# Substitutions in an antibody Fv against a Fis-type helix-turn-helix protein

A helical glutamate stood at the centre of the site, between a loop rich in aromatic residues and a group of basic side chains. It belonged to the target, a Fis-type helix-turn-helix protein from Zetaproteobacteria, of which this sequence may be one domain.

Target: MKRILVIEDQTSIREIVSDLLREFELADTVAEADSIEQARQLLADACWDAIITDMSLSDGNILDLIESMQLQGYAFPPILLMSGFLYGESELRARKTGIRHILSKPFVPSKLIDCVQLMLESGRHAK

Starting Fv: VH: DVQLQESGPGLVKPSQSLSLTCTVTGYSVTGEALYNWIRQFPGNKLEWMGYINYDGEIVYNPSLKSRISITRDTSKNQFFLQLNSVTTEDTATYYCAIFRRSPDYWGQGTLVTVSA VL: DIVLTQSPTIMSVSPGEKVTLTCSASSSSSEGLVYWYQQKPGSSPKVWIYSIDYLASGVPARFSGSGSGTSYSLTISSMEAEDAASYFCLQVGKNHLTFGGGTKLELK

Co-folded model of the target and the binder:
């Protein structure tokens, strides 16, 4: 059973991602968050097999949340980070939190599907 | 579809200023990216000179900070390099480049010779 | 000041041999990520490997990147003629981009 959390403040992007996850049967359960606040609650309330998130949301930067939860001992599942710009300091910061999967915006549906499949397979084969 | 073209004088006298223009087509200079100047010396060594980012923030290589200026004109979709007080050691091929995660875009480069 | 050292300056390799190009940074990886660029004669540089180990689009699977701290490598599992080029590492940090001196990879 694959439980995936989608974190994205732009409704059209959030719906496209969620619809593609269901259509291609990449997740059995898809939950959505439109803010850092909502993401924090969902991460505290349940376990997830993967997270697909935008870097910048209306109420902040997802990396701030990830870093703070890691300091509290939270072990994140694989994260796919969606970003229109990830270079230099921002990419270094993402790497330091353990994020390995990046999807550049704008993206076509096939690229999202490929990234998610790779991410889920990496999680199964990591030792 | 994205093309960058460097333009400016190919010959500059010592102590004068080097001024170059990068003209961008197929991509807006306000797009989320870094807009860079990079030069390549005889002997093929590369040096990053500085960038202006999409928000208009500017960062310079500290070795050039006292002599360099990078600006942009969003209405013409161009960004610019000025290097003051040049010497023969500034002879190089000058590139403009757009850095984002993937892909990067580079101009073809323009040779600038500093000679008396 | 960050200095990236690439050695050797020139490397000659026979077809089918494994190639390892190295890049040493004067400060730790906590200061930035290392990228690799390929440049062929008459062309501008082209990003080859992003942020240590991500291959750019179209880069053959025989290429890989690795490293941490102050030591980084680009590896070609089996040298092919089309791989002959100059390779530059670039460290991308908070407010600095610094190129290494480059290694020219030649086919023996």

Every structure and every judgement of binding here came from computation, not measurement. Residues are numbered sequentially along each chain. Antibody residues are marked heavy or light, and unmarked residues belong to the target.

In the starting model that glutamate, E91, formed a salt bridge with heavy R101 and hydrogen bonds with light Y35 and light S51. On the aromatic loop, F85 lay against heavy E32, heavy L34 and heavy Y54, while Y87 sat among heavy L34, heavy F99, light Y35 and light V92. CDR-L2 faced the basic R95 and R100. Each variant was made from, and compared with, the best design so far, called the template.

## Light Y54I

Light Y54I left predicted affinity about the same, and the template was retained. The CDR-L2 tyrosine had rested against R100 and hydrogen-bonded to its backbone. Isoleucine made no lasting contact, and light L33 also lost its packing against R95. These contacts at the basic edge apparently contributed little in this design.

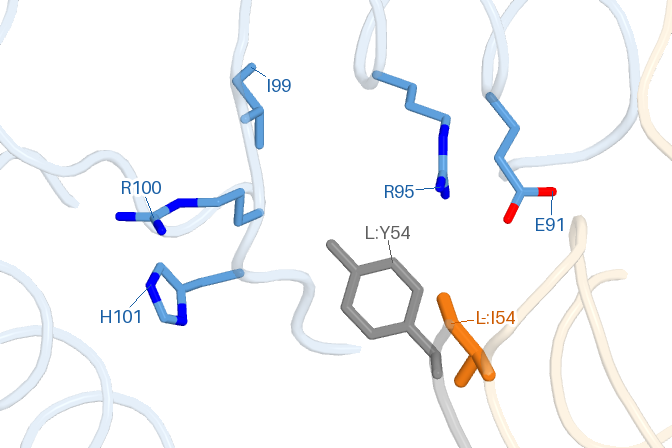
Light Y54I near R95 and R100, with the old side chain in gray, the new one in orange and target residues in blue. Dashes in these pictures mark polar contacts in a single prediction; the text counts only contacts that most of the models share.

## Heavy S102G

Predicted affinity rose with heavy S102G, which entered the template. Neither serine nor glycine at this CDR-H3 position touched the target consistently. Elsewhere, light E31 gained a salt bridge with K96, and light Y35 lost its hydrogen bond to E91. Glycine permits backbone angles that serine disfavors and may have let the loop settle differently, but any such effect was indirect.

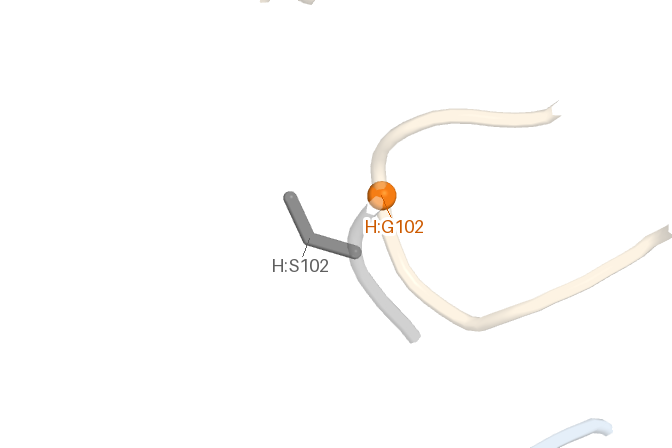
Heavy S102G, with no target residue near enough to be drawn.

## Heavy Y54P

The heavy Y54P variant was a poorer predicted binder and was set aside. The CDR-H2 tyrosine had packed against F85, whereas proline held no stable contact. A new salt bridge between light K94 and E89 evidently did not compensate. The cost probably came from removing an aromatic partner of F85, although proline may also have constrained the loop.

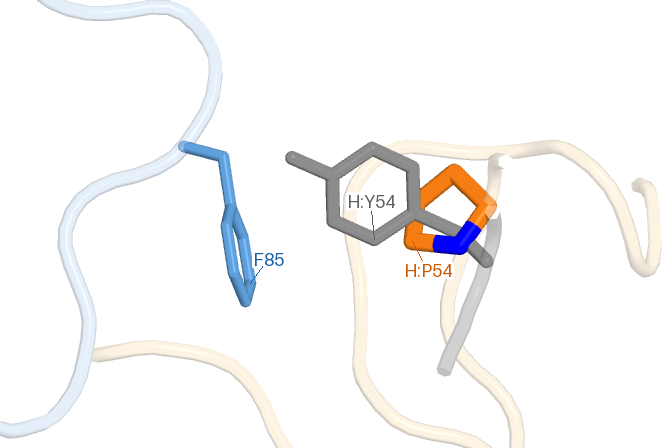
Heavy Y54P beside F85 of the target.

## Heavy R100K

With heavy R100K, predicted affinity fell sharply. This CDR-H3 arginine had only grazed Y87, yet the variant could not be placed reliably on the target. So slight a contact did not explain the loss. Because lysine kept the positive charge, the shape or hydrogen bonding of arginine may have supported the loop.

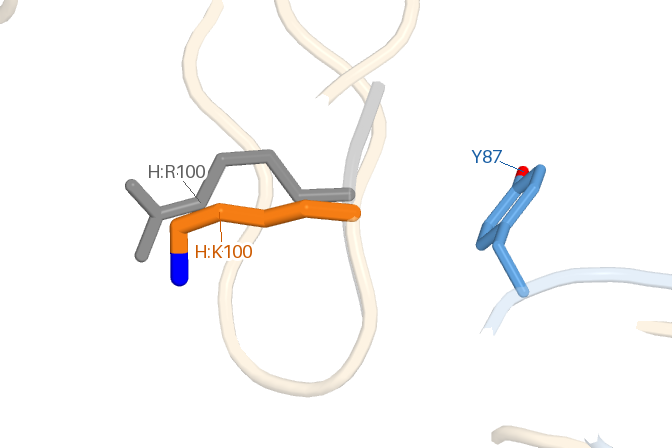
Heavy R100K near Y87 of the target.

## Heavy A33V and heavy R101I

Heavy A33V with heavy R101I came out far behind in the prediction. In the template, heavy A33 had brushed F85, while heavy R101 had packed against E91 and I102 and paired with the charge of E91. No dependable model of the new complex emerged. Isoleucine cannot form that salt bridge, a plausible cause, but the effects of the substitutions could not be separated.

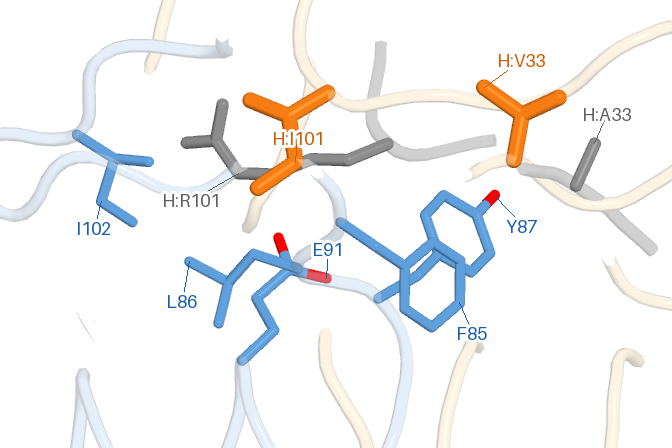
Heavy R101I and heavy A33V with target residues F85, L86, Y87, E91 and I102.

## Heavy R101L and light D53Y

Combining heavy R101L with light D53Y decreased predicted affinity greatly. Heavy R101 had formed a salt bridge with E91, and light D53 had done so with R95 and R100. The replacements were uncharged, and the variant's binding mode was uncertain. Lost charge complementarity was a likely reason, though neither substitution could be blamed alone.

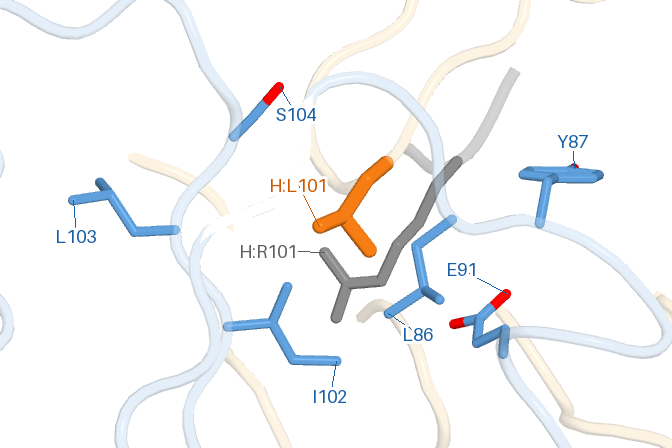
Heavy R101L amid target residues including L86, Y87, E91 and I102.

## Heavy L34F and light L97A

The variant carrying heavy L34F and light L97A was a much poorer predicted binder. Heavy L34 in CDR-H1 had lain against both F85 and Y87, and light L97 in CDR-L3 had just reached Y87. The new contacts could not be assigned with confidence. Phenylalanine may have crowded the target's rings, or alanine may have removed support near Y87.

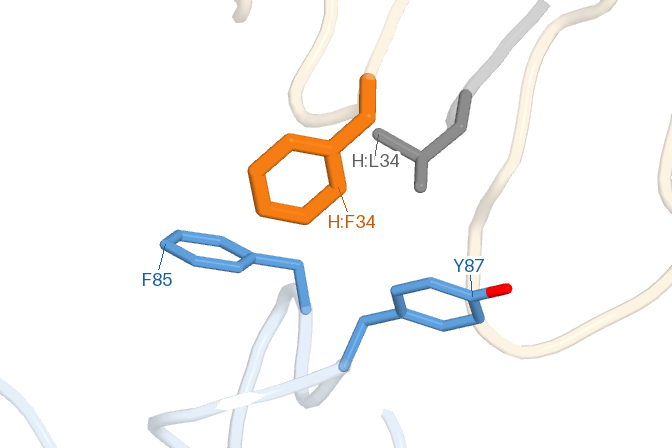
Heavy L34F next to the target's F85 and Y87.

## Heavy L34F and light S51H

Predicted affinity also fell steeply when heavy L34F was paired with light S51H. The CDR-L2 serine had hydrogen-bonded to E91 and shared a backbone hydrogen bond with R95. The variant had no well-defined orientation on the target, and histidine may have been too bulky beside E91. Both variants containing heavy L34F fared badly, which cast suspicion on it, but it was never tested alone.

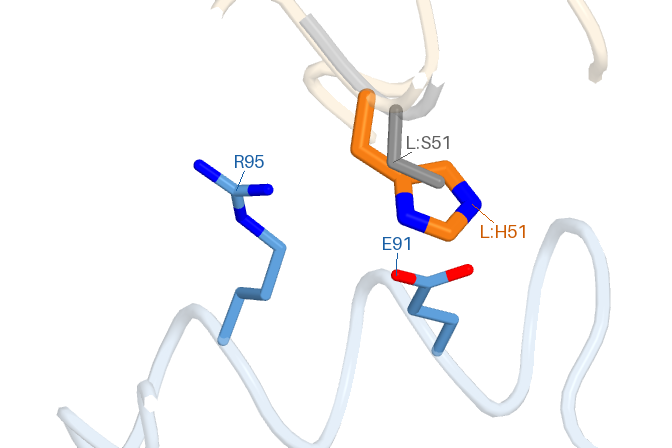
Light S51H near E91 and R95, with the variant laid onto the template's pose.

## Heavy R101W

Heavy R101W caused a large decrease in predicted affinity. Arginine had offered both a charge for E91 and a long, flexible stem for packing near I102. Tryptophan is neutral and rigid, and it yielded no trustworthy complex. This single substitution, consistent with the isoleucine and leucine variants, suggested that hydrophobic bulk could not replace the salt bridge.

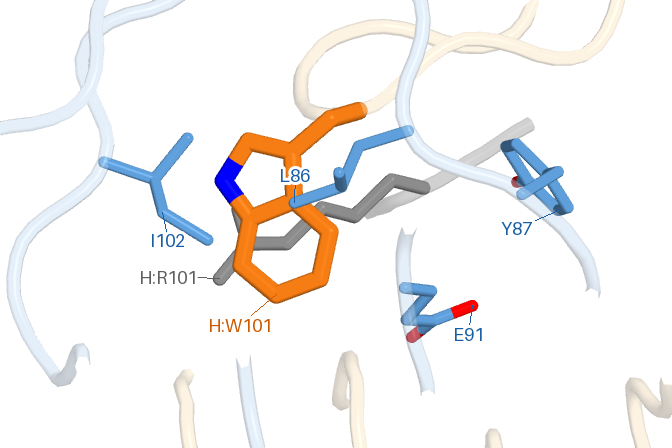
Heavy R101W with L86, Y87, E91 and I102 of the target.

## Heavy Y54D

In the prediction, heavy Y54D finished far behind the template. A short, charged side chain replaced the ring that had lain against F85, and the antibody's placement became unreliable. Together with the proline variant, this suggested that F85 favored a broad nonpolar partner. The cost of burying a carboxylate might explain why aspartate fared worse.

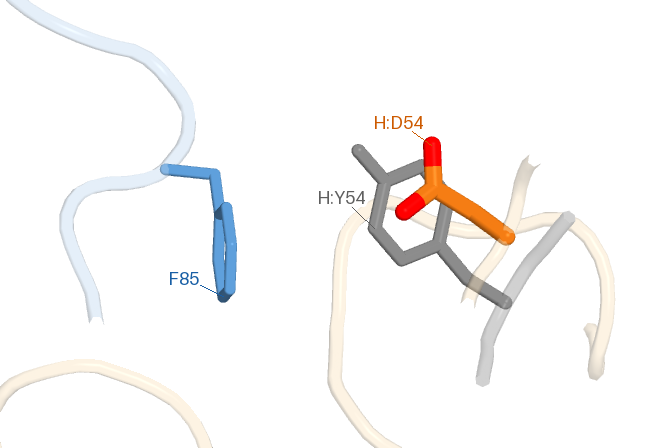
Heavy Y54D alongside the target's F85.

## Heavy A33E

Heavy A33E made the Fv a far poorer predicted binder. The CDR-H1 alanine had made only glancing contact with F85, and the variant gave no convincing arrangement to inspect. The position may have had little room for a larger side chain, an inference also compatible with the earlier variant containing valine.

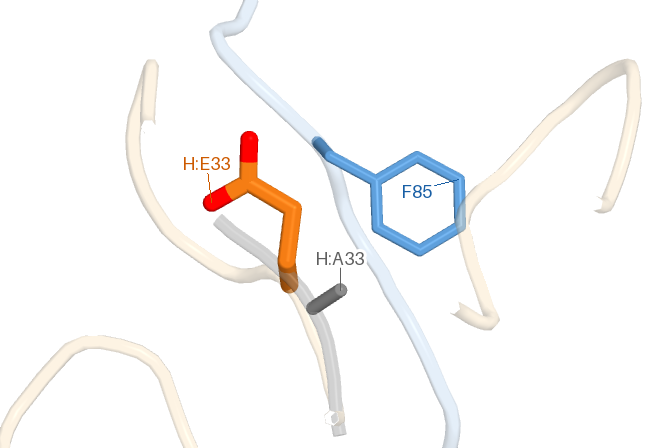
Heavy A33E near the target's F85.

## Heavy E32R

Predicted affinity increased with heavy E32R, which joined heavy S102G in the template. Glutamate had packed against G84 and F85 and hydrogen-bonded to the F85 backbone. Arginine kept the packing without the hydrogen bond, so the contacts did not account for the gain. Its charge or longer reach may have suited this edge of CDR-H1, but it formed no salt bridge with the target.

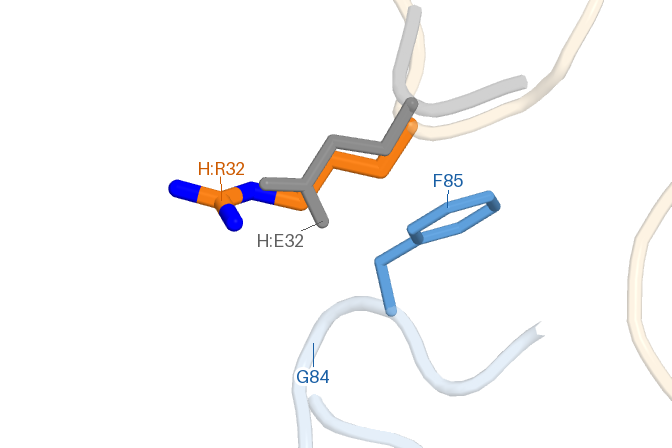
Heavy E32R beside target residues G84 and F85.

## Heavy R100Y and light Y54K

Heavy R100Y together with light Y54K lowered predicted affinity sharply, and neither was kept. Heavy R100 had lightly touched F85 and Y87, and light Y54 had hydrogen-bonded to the backbone of the target's R100. The new interface was too uncertain to describe. Earlier single substitutions pointed toward heavy R100 as the more sensitive position, although lysine near the target's R95 and R100 could also have been repelled.

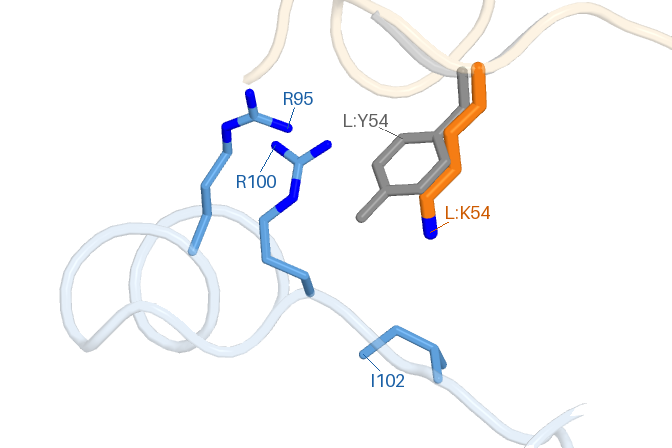
Light Y54K near the target's R95, R100 and I102, with the variant superimposed on the template's pose.

## Light L33I and light H96N

The variant with light L33I and light H96N came out ahead in the prediction and became the template. In CDR-L1, isoleucine retained leucine's packing against E91 and L92 and also reached G88, while light Y35 gained packing against E91. Neither histidine nor asparagine at light position 96 engaged the target steadily. A closer fit of the branched isoleucine at the start of the helix was plausible, but an indirect contribution from light H96N could not be excluded.

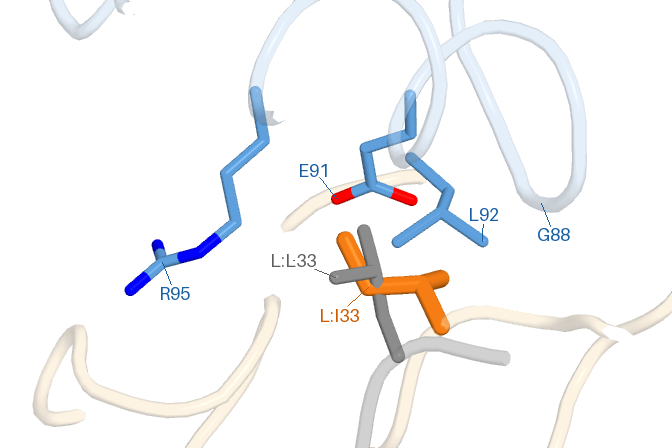
Light L33I with target residues G88, E91, L92 and R95.

## Light G93A

Predicted affinity was essentially unchanged by light G93A, so the template stood. The CDR-L3 glycine had skimmed E89, and alanine made no persistent contact. The added methyl group appeared to be tolerated without offering anything to the interface.

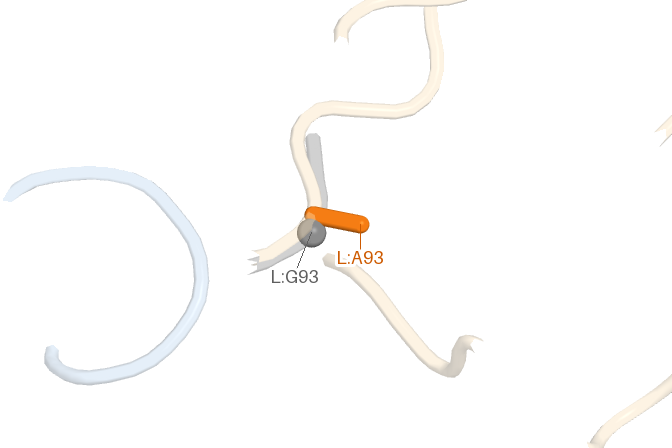
Light G93A, with no target residue within drawing distance.

## Heavy E32R and S102G with light L33I and H96N

The best design carried heavy E32R, heavy S102G, light L33I and light H96N. It was a far better predicted binder than the starting Fv, although its modelled interface was only moderately confident.

Final Fv: VH: DVQLQESGPGLVKPSQSLSLTCTVTGYSVTGRALYNWIRQFPGNKLEWMGYINYDGEIVYNPSLKSRISITRDTSKNQFFLQLNSVTTEDTATYYCAIFRRGPDYWGQGTLVTVSA VL: DIVLTQSPTIMSVSPGEKVTLTCSASSSSSEGIVYWYQQKPGSSPKVWIYSIDYLASGVPARFSGSGSGTSYSLTISSMEAEDAASYFCLQVGKNNLTFGGGTKLELK

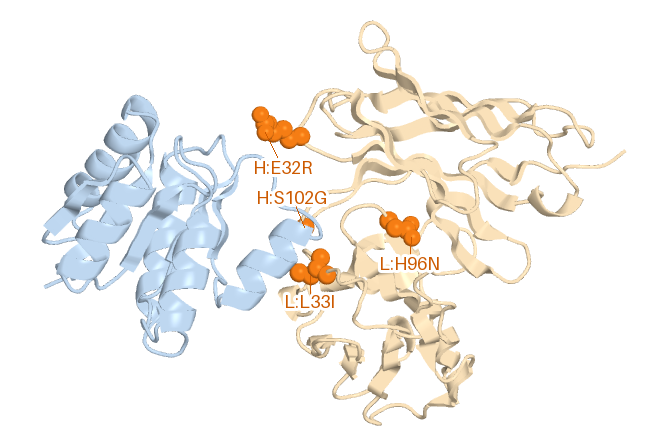
The whole final complex, with the target in pale blue, the antibody in pale orange and side chains that differ from the start as orange spheres.

Around E91, the predictions favored an arginine at heavy position 101, accompanied by hydrogen bonds from light Y35 and the small light S51. For F85 and Y87 they favored nonpolar cover, with an aromatic ring at heavy position 54 and probably leucine at heavy position 34; heavy F99 and light V92 also packed there but were never varied. Acidic light E31 and light D53 met the target's K96, R95 and R100, though their individual contributions were not isolated. The favored design also had arginine at heavy position 32, glycine at heavy position 102, and light I33 together with light N96.

The predictions argued against hydrophobic replacements for heavy R101, proline or aspartate at heavy position 54, glutamate at heavy position 33, and even the conservative exchange of heavy R100 for lysine.